The target was a stress responsive alpha/beta barrel protein from Ilumatobacteraceae, or possibly one domain of it. The site comprised a helical stretch, the loop after it and neighboring strands, and the binder was a nanobody. All structures and binding effects here came from computation rather than measurement.

Target sequence: MPFRHVVMFEFDEHVDDEHIERLRDALSALPPEIEEIRSYVHGRDVNISEGNYDYVVVADFDNVHGFIAYRDHPKHVLVIEELIKGHVVNRAAVQYQYGAH

Starting nanobody: QVQLVESGGGLVQAGGSLRLSCAASGIDFDGVRVGWYRQAPGKERELVAGIVLANGFTYYADSVKGRFTISRDNAKNTVYLQMNSLKPEDTAVYYCAADENEGILEDYWGQGTQVTVSS

Predicted complex (target, then binder):
């Protein structure tokens, strides 16, 4: 059953525009390296509404096993360790299954 | 309740070796990442090495590559950090941390073990 992973980050005050650009580029480089990813969209908040998180990733997989392979994939792990961990003050996530009715 | 307990720290001369242990209880090791972090006086905590327990993938800070090795013993729920060719710059409190959710926020931290490398 198709599986969608949605995660949002709130960054600390030390994350600047250059950091966000590096993160965007690193995340965009993951789909060519991780064959289990079926859809991968991400972006920073545009600050139209107050109180939003700063960045979102929406990742789709054929099933939960595809998500687990992505979660534990060396390239994804390194993006987290280099660009996300230590810079995030809040995380929120939802995972759900979807597909044909 | 989840506990992480570090051990193996101490005083060692430059060029020496130490092996740190991180014993975990109350957590299922198969679903987690474990990392070693260190904090020297007046500095921010920094990653030293990490391991994804499900597939054995390891990663290291550039400053320790080739000198330190992270490994695991799943039967003992223990992760090790073998530290070789120690330098005075490696002097710090070493912490073990674990997380269950993509590694974005560490869910659990140990209390730390002191490593002091004398010249």

Numbering runs sequentially along each chain, without an antibody scheme. Mutated residues are always the binder's, and the residues they touch are the target's. The starting nanobody served as the current lead until a design improved on it.

The first design, A54H+N55R, changed CDR2, where A54 grazed target D72 and N55 hydrogen-bonded to its backbone. Predicted binding was much weaker. No reliable pose emerged, so the contacts offered no explanation, though both new side chains may have been too bulky.

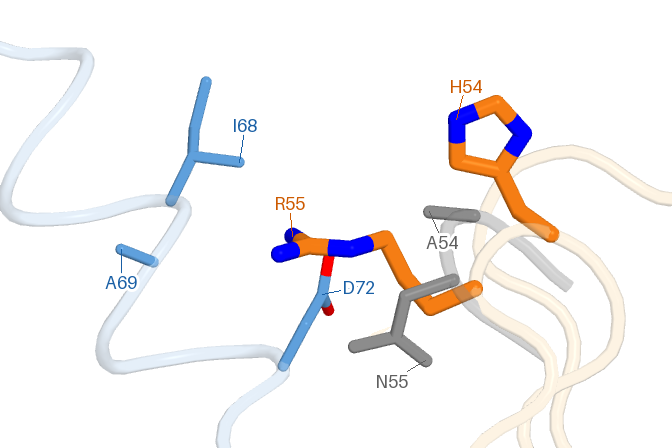
A54H+N55R near target I68, A69 and D72, with old side chains in gray, new ones in orange and target residues in blue. The close-ups each come from a single predicted structure, whose polar contacts are dashed; a bond that most other predictions lack is treated as absent in the text.

E102D shortened a CDR3 side chain that lay against target R71 and formed a salt bridge with R91. It was predicted to boost binding and became the current lead. D102 kept the bridge and packed against R91, suggesting that the shorter acid fitted this arginine more snugly.

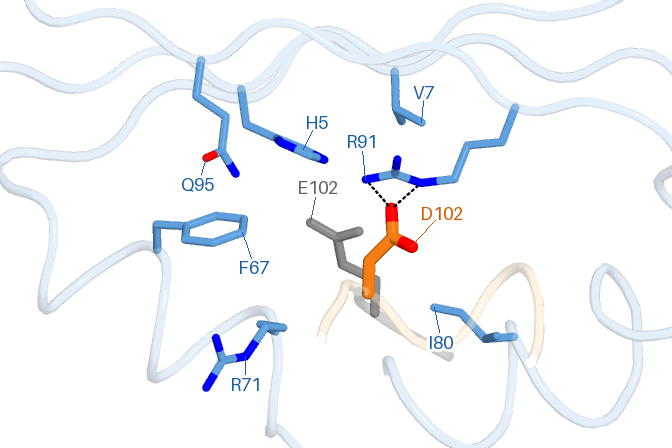
E102D with target F67, R71, R91 and Q95.

N55T+I104Y altered the backbone contact with target D72 and a CDR3 isoleucine nestled among F9, I84, V88 and R91. Predicted binding weakened. T55 lost the hydrogen bond, while Y104 gained one to target H5 and reached V7 and I80 but left V88. Either mutation could have been responsible.

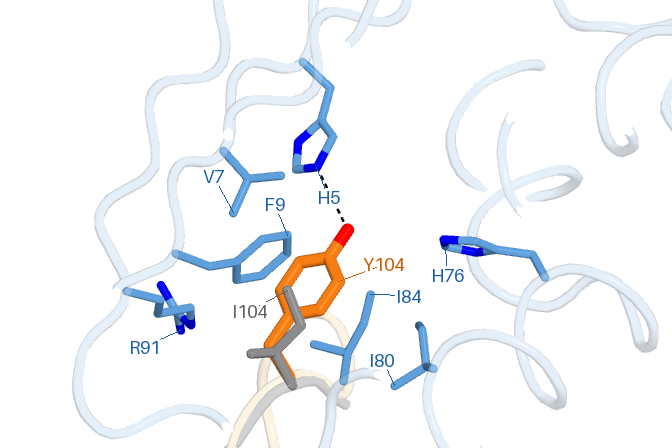
I104Y with target H5, V7, F9, I80, I84 and R91.

I104W replaced the same isoleucine, again starting from contacts with target F9, I84, V88 and R91. Predicted binding was stronger, and the mutation joined the current lead. W104 kept those partners and added I80, so its broad ring probably filled this largely hydrophobic pocket better. Binder D30 and R33 also gained salt bridges to target R71 and E81, respectively.

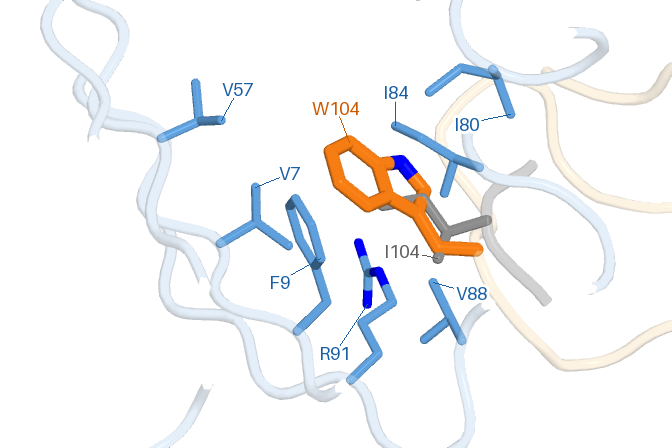
I104W with target F9, I80, I84, V88 and R91.

N55R, now alone, replaced the asparagine bonded to the backbone of target D72. It was predicted to diminish binding greatly, and no dependable pose was found. Arginine might seem a natural partner for an aspartate, but the short amide's backbone bond apparently mattered more than an opposite charge.

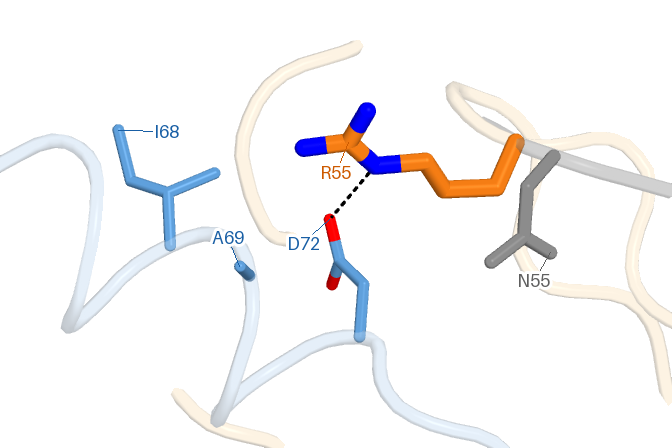
N55R beside target I68, A69 and D72.

In G31D+N101L, the CDR1 glycine had only brushed target R71 and D72, while the CDR3 asparagine packed against R71 and V77 and hydrogen-bonded to D72. Predicted binding fell sharply. L101 retained only R71, D31 hardly touched it, and the salt bridges from binder D30 and R33 disappeared. Another acid near target D72 may have been unwelcome, but the two mutations could not be separated here.

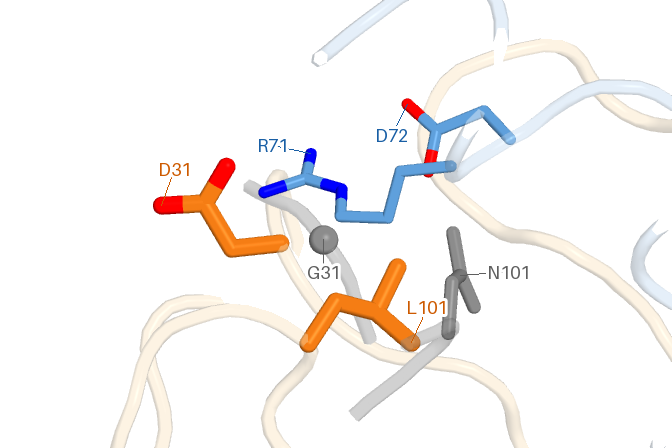
G31D+N101L near target R71 and D72, with the old binder laid onto the new pose.

A54S+D99L replaced an alanine that skimmed target D72 and a CDR3 aspartate salt-bridged to K85. The pair was predicted to boost binding, and both entered the current lead. S54 hydrogen-bonded to D72, and L99 rested against K85, whose long hydrocarbon stem can suit a nonpolar partner. Either could have supplied the gain, which came despite binder W104 losing target F9 and I80.

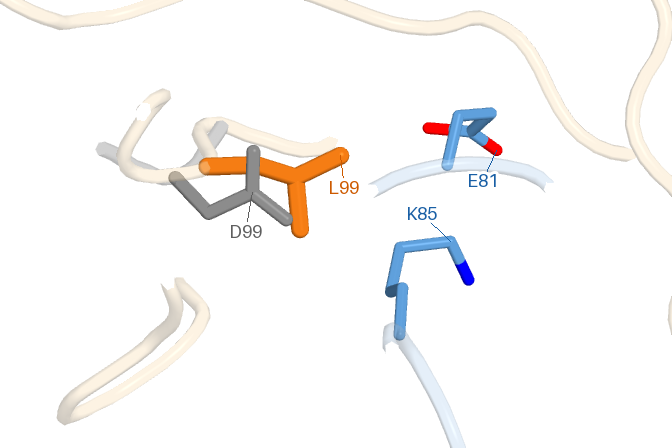
D99L with target E81 and K85.

G103N added a side chain to a CDR3 glycine that lightly touched target F9, I80 and R91. Predicted binding was about the same, so the current lead stayed. N103 only grazed R91. Binder W104 regained pocket contacts while Y37 and L99 lost target K85, changes that may have canceled out.

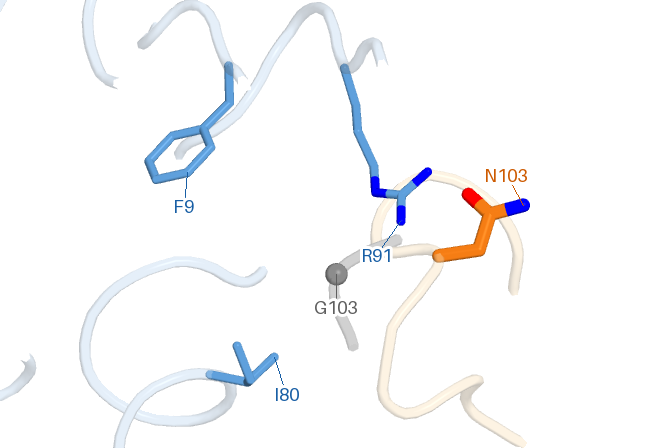
G103N with target F9, I80 and R91.

N101D put a charge on the residue that touched target R71 and V77 and hydrogen-bonded to D72. The design had much weaker predicted binding. D101 kept only R71, and binder D30 lost its salt bridge. Repulsion from target D72 was a likely cause, since aspartate closely matches asparagine in shape but cannot donate the same hydrogen bond.

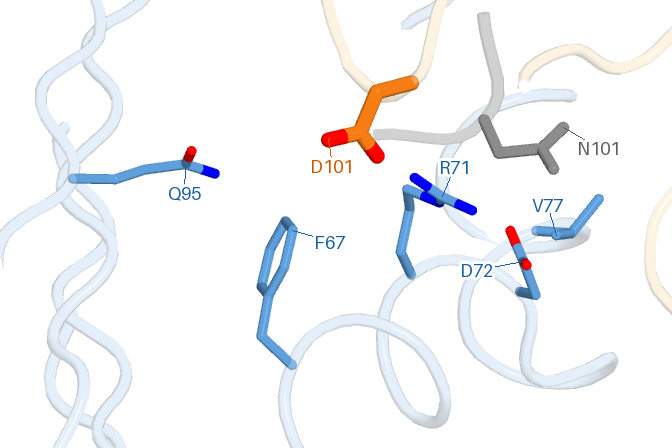
N101D with target R71, D72 and V77.

V52I enlarged a CDR2 valine resting on target V77. This was predicted to diminish binding. I52 additionally reached D72 and P74, but binder F57 lost target L78, and Y37 and L99 lost K85. The extra methyl group may have nudged the surfaces out of register.

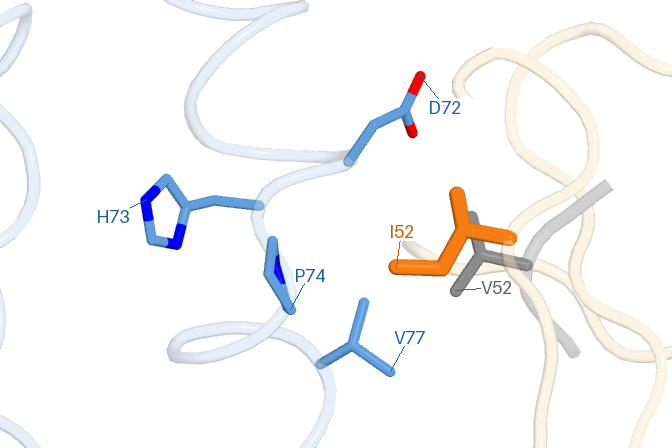
V52I with target D72, P74 and V77.

S54K exchanged the serine hydrogen-bonded to target D72 for a long, positive side chain. Predicted binding was far weaker. K54 found no stable partner, the pose shifted, and binder V52 left target V77. As with histidine earlier, a large residue seemed ill suited to this position.

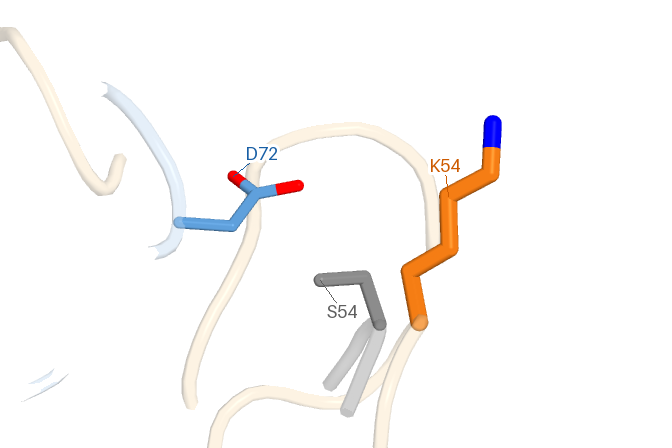
S54K beside target D72.

V52I+W104I changed the valine on target V77 and the tryptophan, which in the current lead only grazed R91. Predicted binding dropped steeply. I52 touched D72 and V77, and I104 contacted F9, I80, I84, V88 and R91, but binder N101 lost its hold on target R71 and D72. Because V52I alone had cost less, removing tryptophan probably added to the loss, although the pocket contacts did not show why.

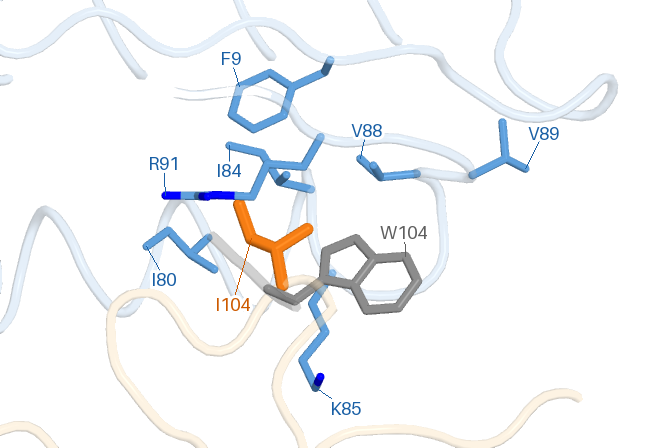
W104I with target F9, I80, I84, V88 and R91.

G31N replaced the glycine lying loosely beside target R71 and D72. The mutation was predicted to diminish binding severely. N31 packed against R71 and hydrogen-bonded to it, so the contacts did not explain the result. Both replacements of G31 had fared badly, perhaps because the loop needed a backbone shape that glycine adopts most easily.

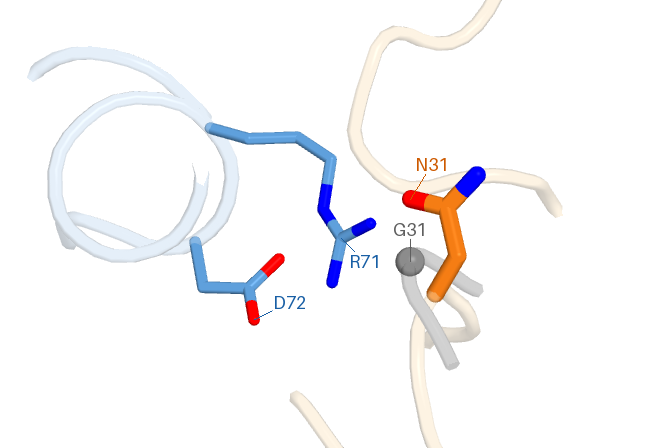
G31N with target R71 and D72.

F57I removed a CDR2 aromatic ring spanning target P74 and L78. Weaker predicted binding followed. I57 held only P74, and binder Y37 and L99 lost target K85. The smaller, branched side chain probably could not cover both residues on the helix.

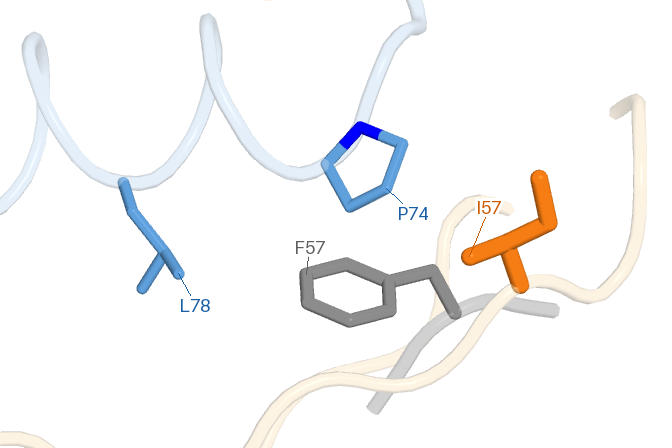
F57I with target P74 and L78.

N101L+G103N changed the asparagine that contacted target R71, D72 and V77 and the glycine near F9, I80 and R91. Predicted binding was stronger, making this the current lead. L101 packed against all three of its predecessor's partners, N103 against R91, and binder W104 gained target V7, F9 and I80. Since G103N alone had been neutral, leucine appeared to help in its company, perhaps by covering V77 and the stem of R71. This also cast suspicion on G31D in the earlier pairing with N101L.

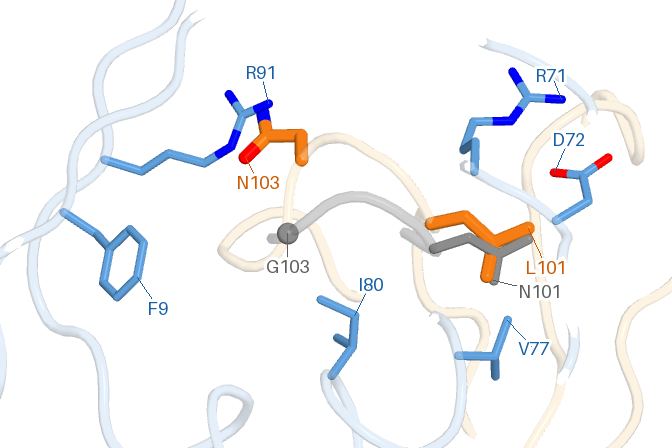
N101L+G103N with target R71, D72, V77 and R91.

V32A+V34I altered two CDR1 valines, neither in steady contact with the target. The pair was predicted to diminish binding. The new residues made no lasting contact either, and binder Y37 lost packing against target E81 while gaining a hydrogen bond to K85. Any effect was probably indirect, through the packing that supports the loops.

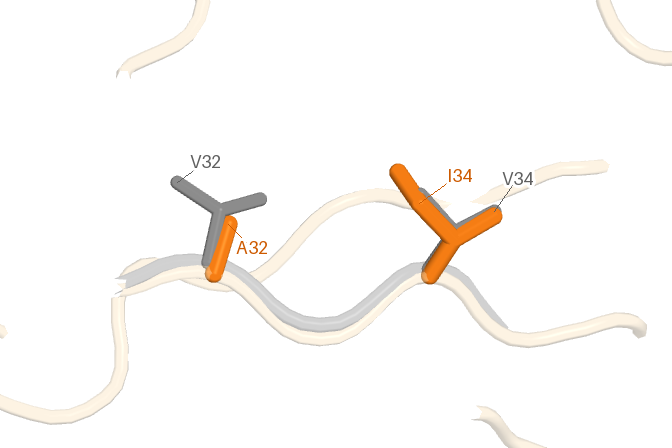
V32A+V34I, with no target residue close enough to be drawn.

F57Y added a hydroxyl to the ring covering target P74 and L78. Predicted binding became much weaker. Y57 kept only P74, while binder W104 lost target V7 and L105 lost V88 and V89. Like isoleucine, tyrosine gave up L78, suggesting that this patch needed both the reach and the nonpolar character of phenylalanine.

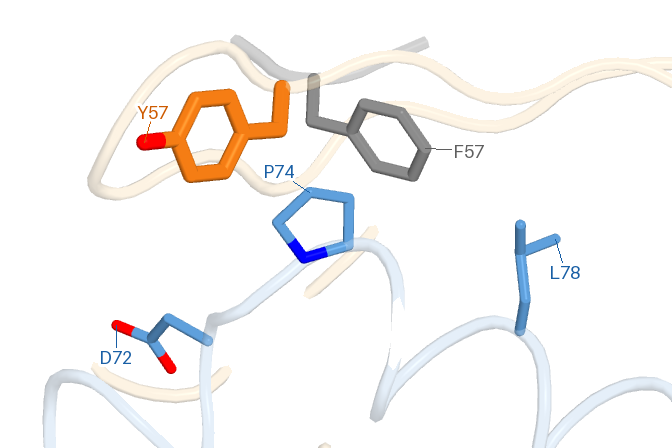
F57Y with target D72, P74 and L78.

The best design overall carried A54S+D99L+N101L+E102D+G103N+I104W. Its predicted binding was much stronger than the starting nanobody's, and its interface was modelled with confidence.

Final nanobody: QVQLVESGGGLVQAGGSLRLSCAASGIDFDGVRVGWYRQAPGKERELVAGIVLSNGFTYYADSVKGRFTISRDNAKNTVYLQMNSLKPEDTAVYYCAALELDNWLEDYWGQGTQVTVSS

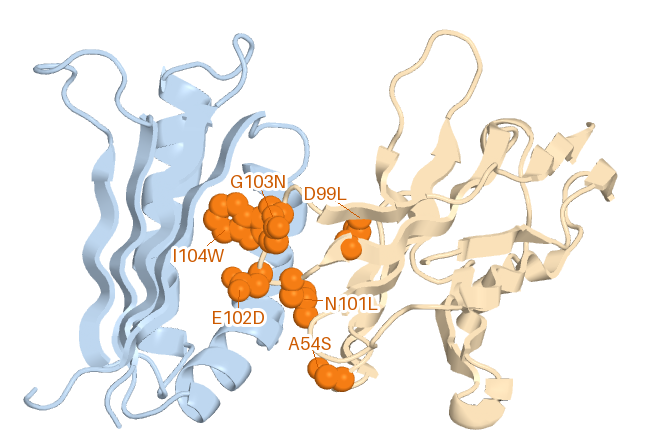
The whole final complex, with the target in pale blue, the binder in pale orange and side chains that differ from the start as orange spheres.

Taken together, the predictions favored a hydrophobic CDR3 anchor with polar contacts around it. Tryptophan at binder position 104 filled the pocket of target V7, F9, I80, I84 and R91, with binder L105 alongside on target V88 through R91. A short acid at binder position 102 paired with target R91 and hydrogen-bonded to Q95, and binder N103 rested on R91.

Along the target's helical stretch, the favored binder had leucine at 101 over R71, D72 and V77, valine at 52 on V77, and phenylalanine at 57 across P74 and L78. Target D72 suited small, neutral hydrogen-bond donors, namely binder S54 and N55. Binder D30 and R33 supplied salt bridges to target R71 and E81, while binder L99 and Y37 packed against target K85.

The predictions argued against long, positive side chains at binder positions 54 and 55, an acid at 101, replacing G31 or F57, enlarging V52, and changing V32 and V34 together. Extra contacts or a nearby opposite charge did not by themselves ensure stronger predicted binding.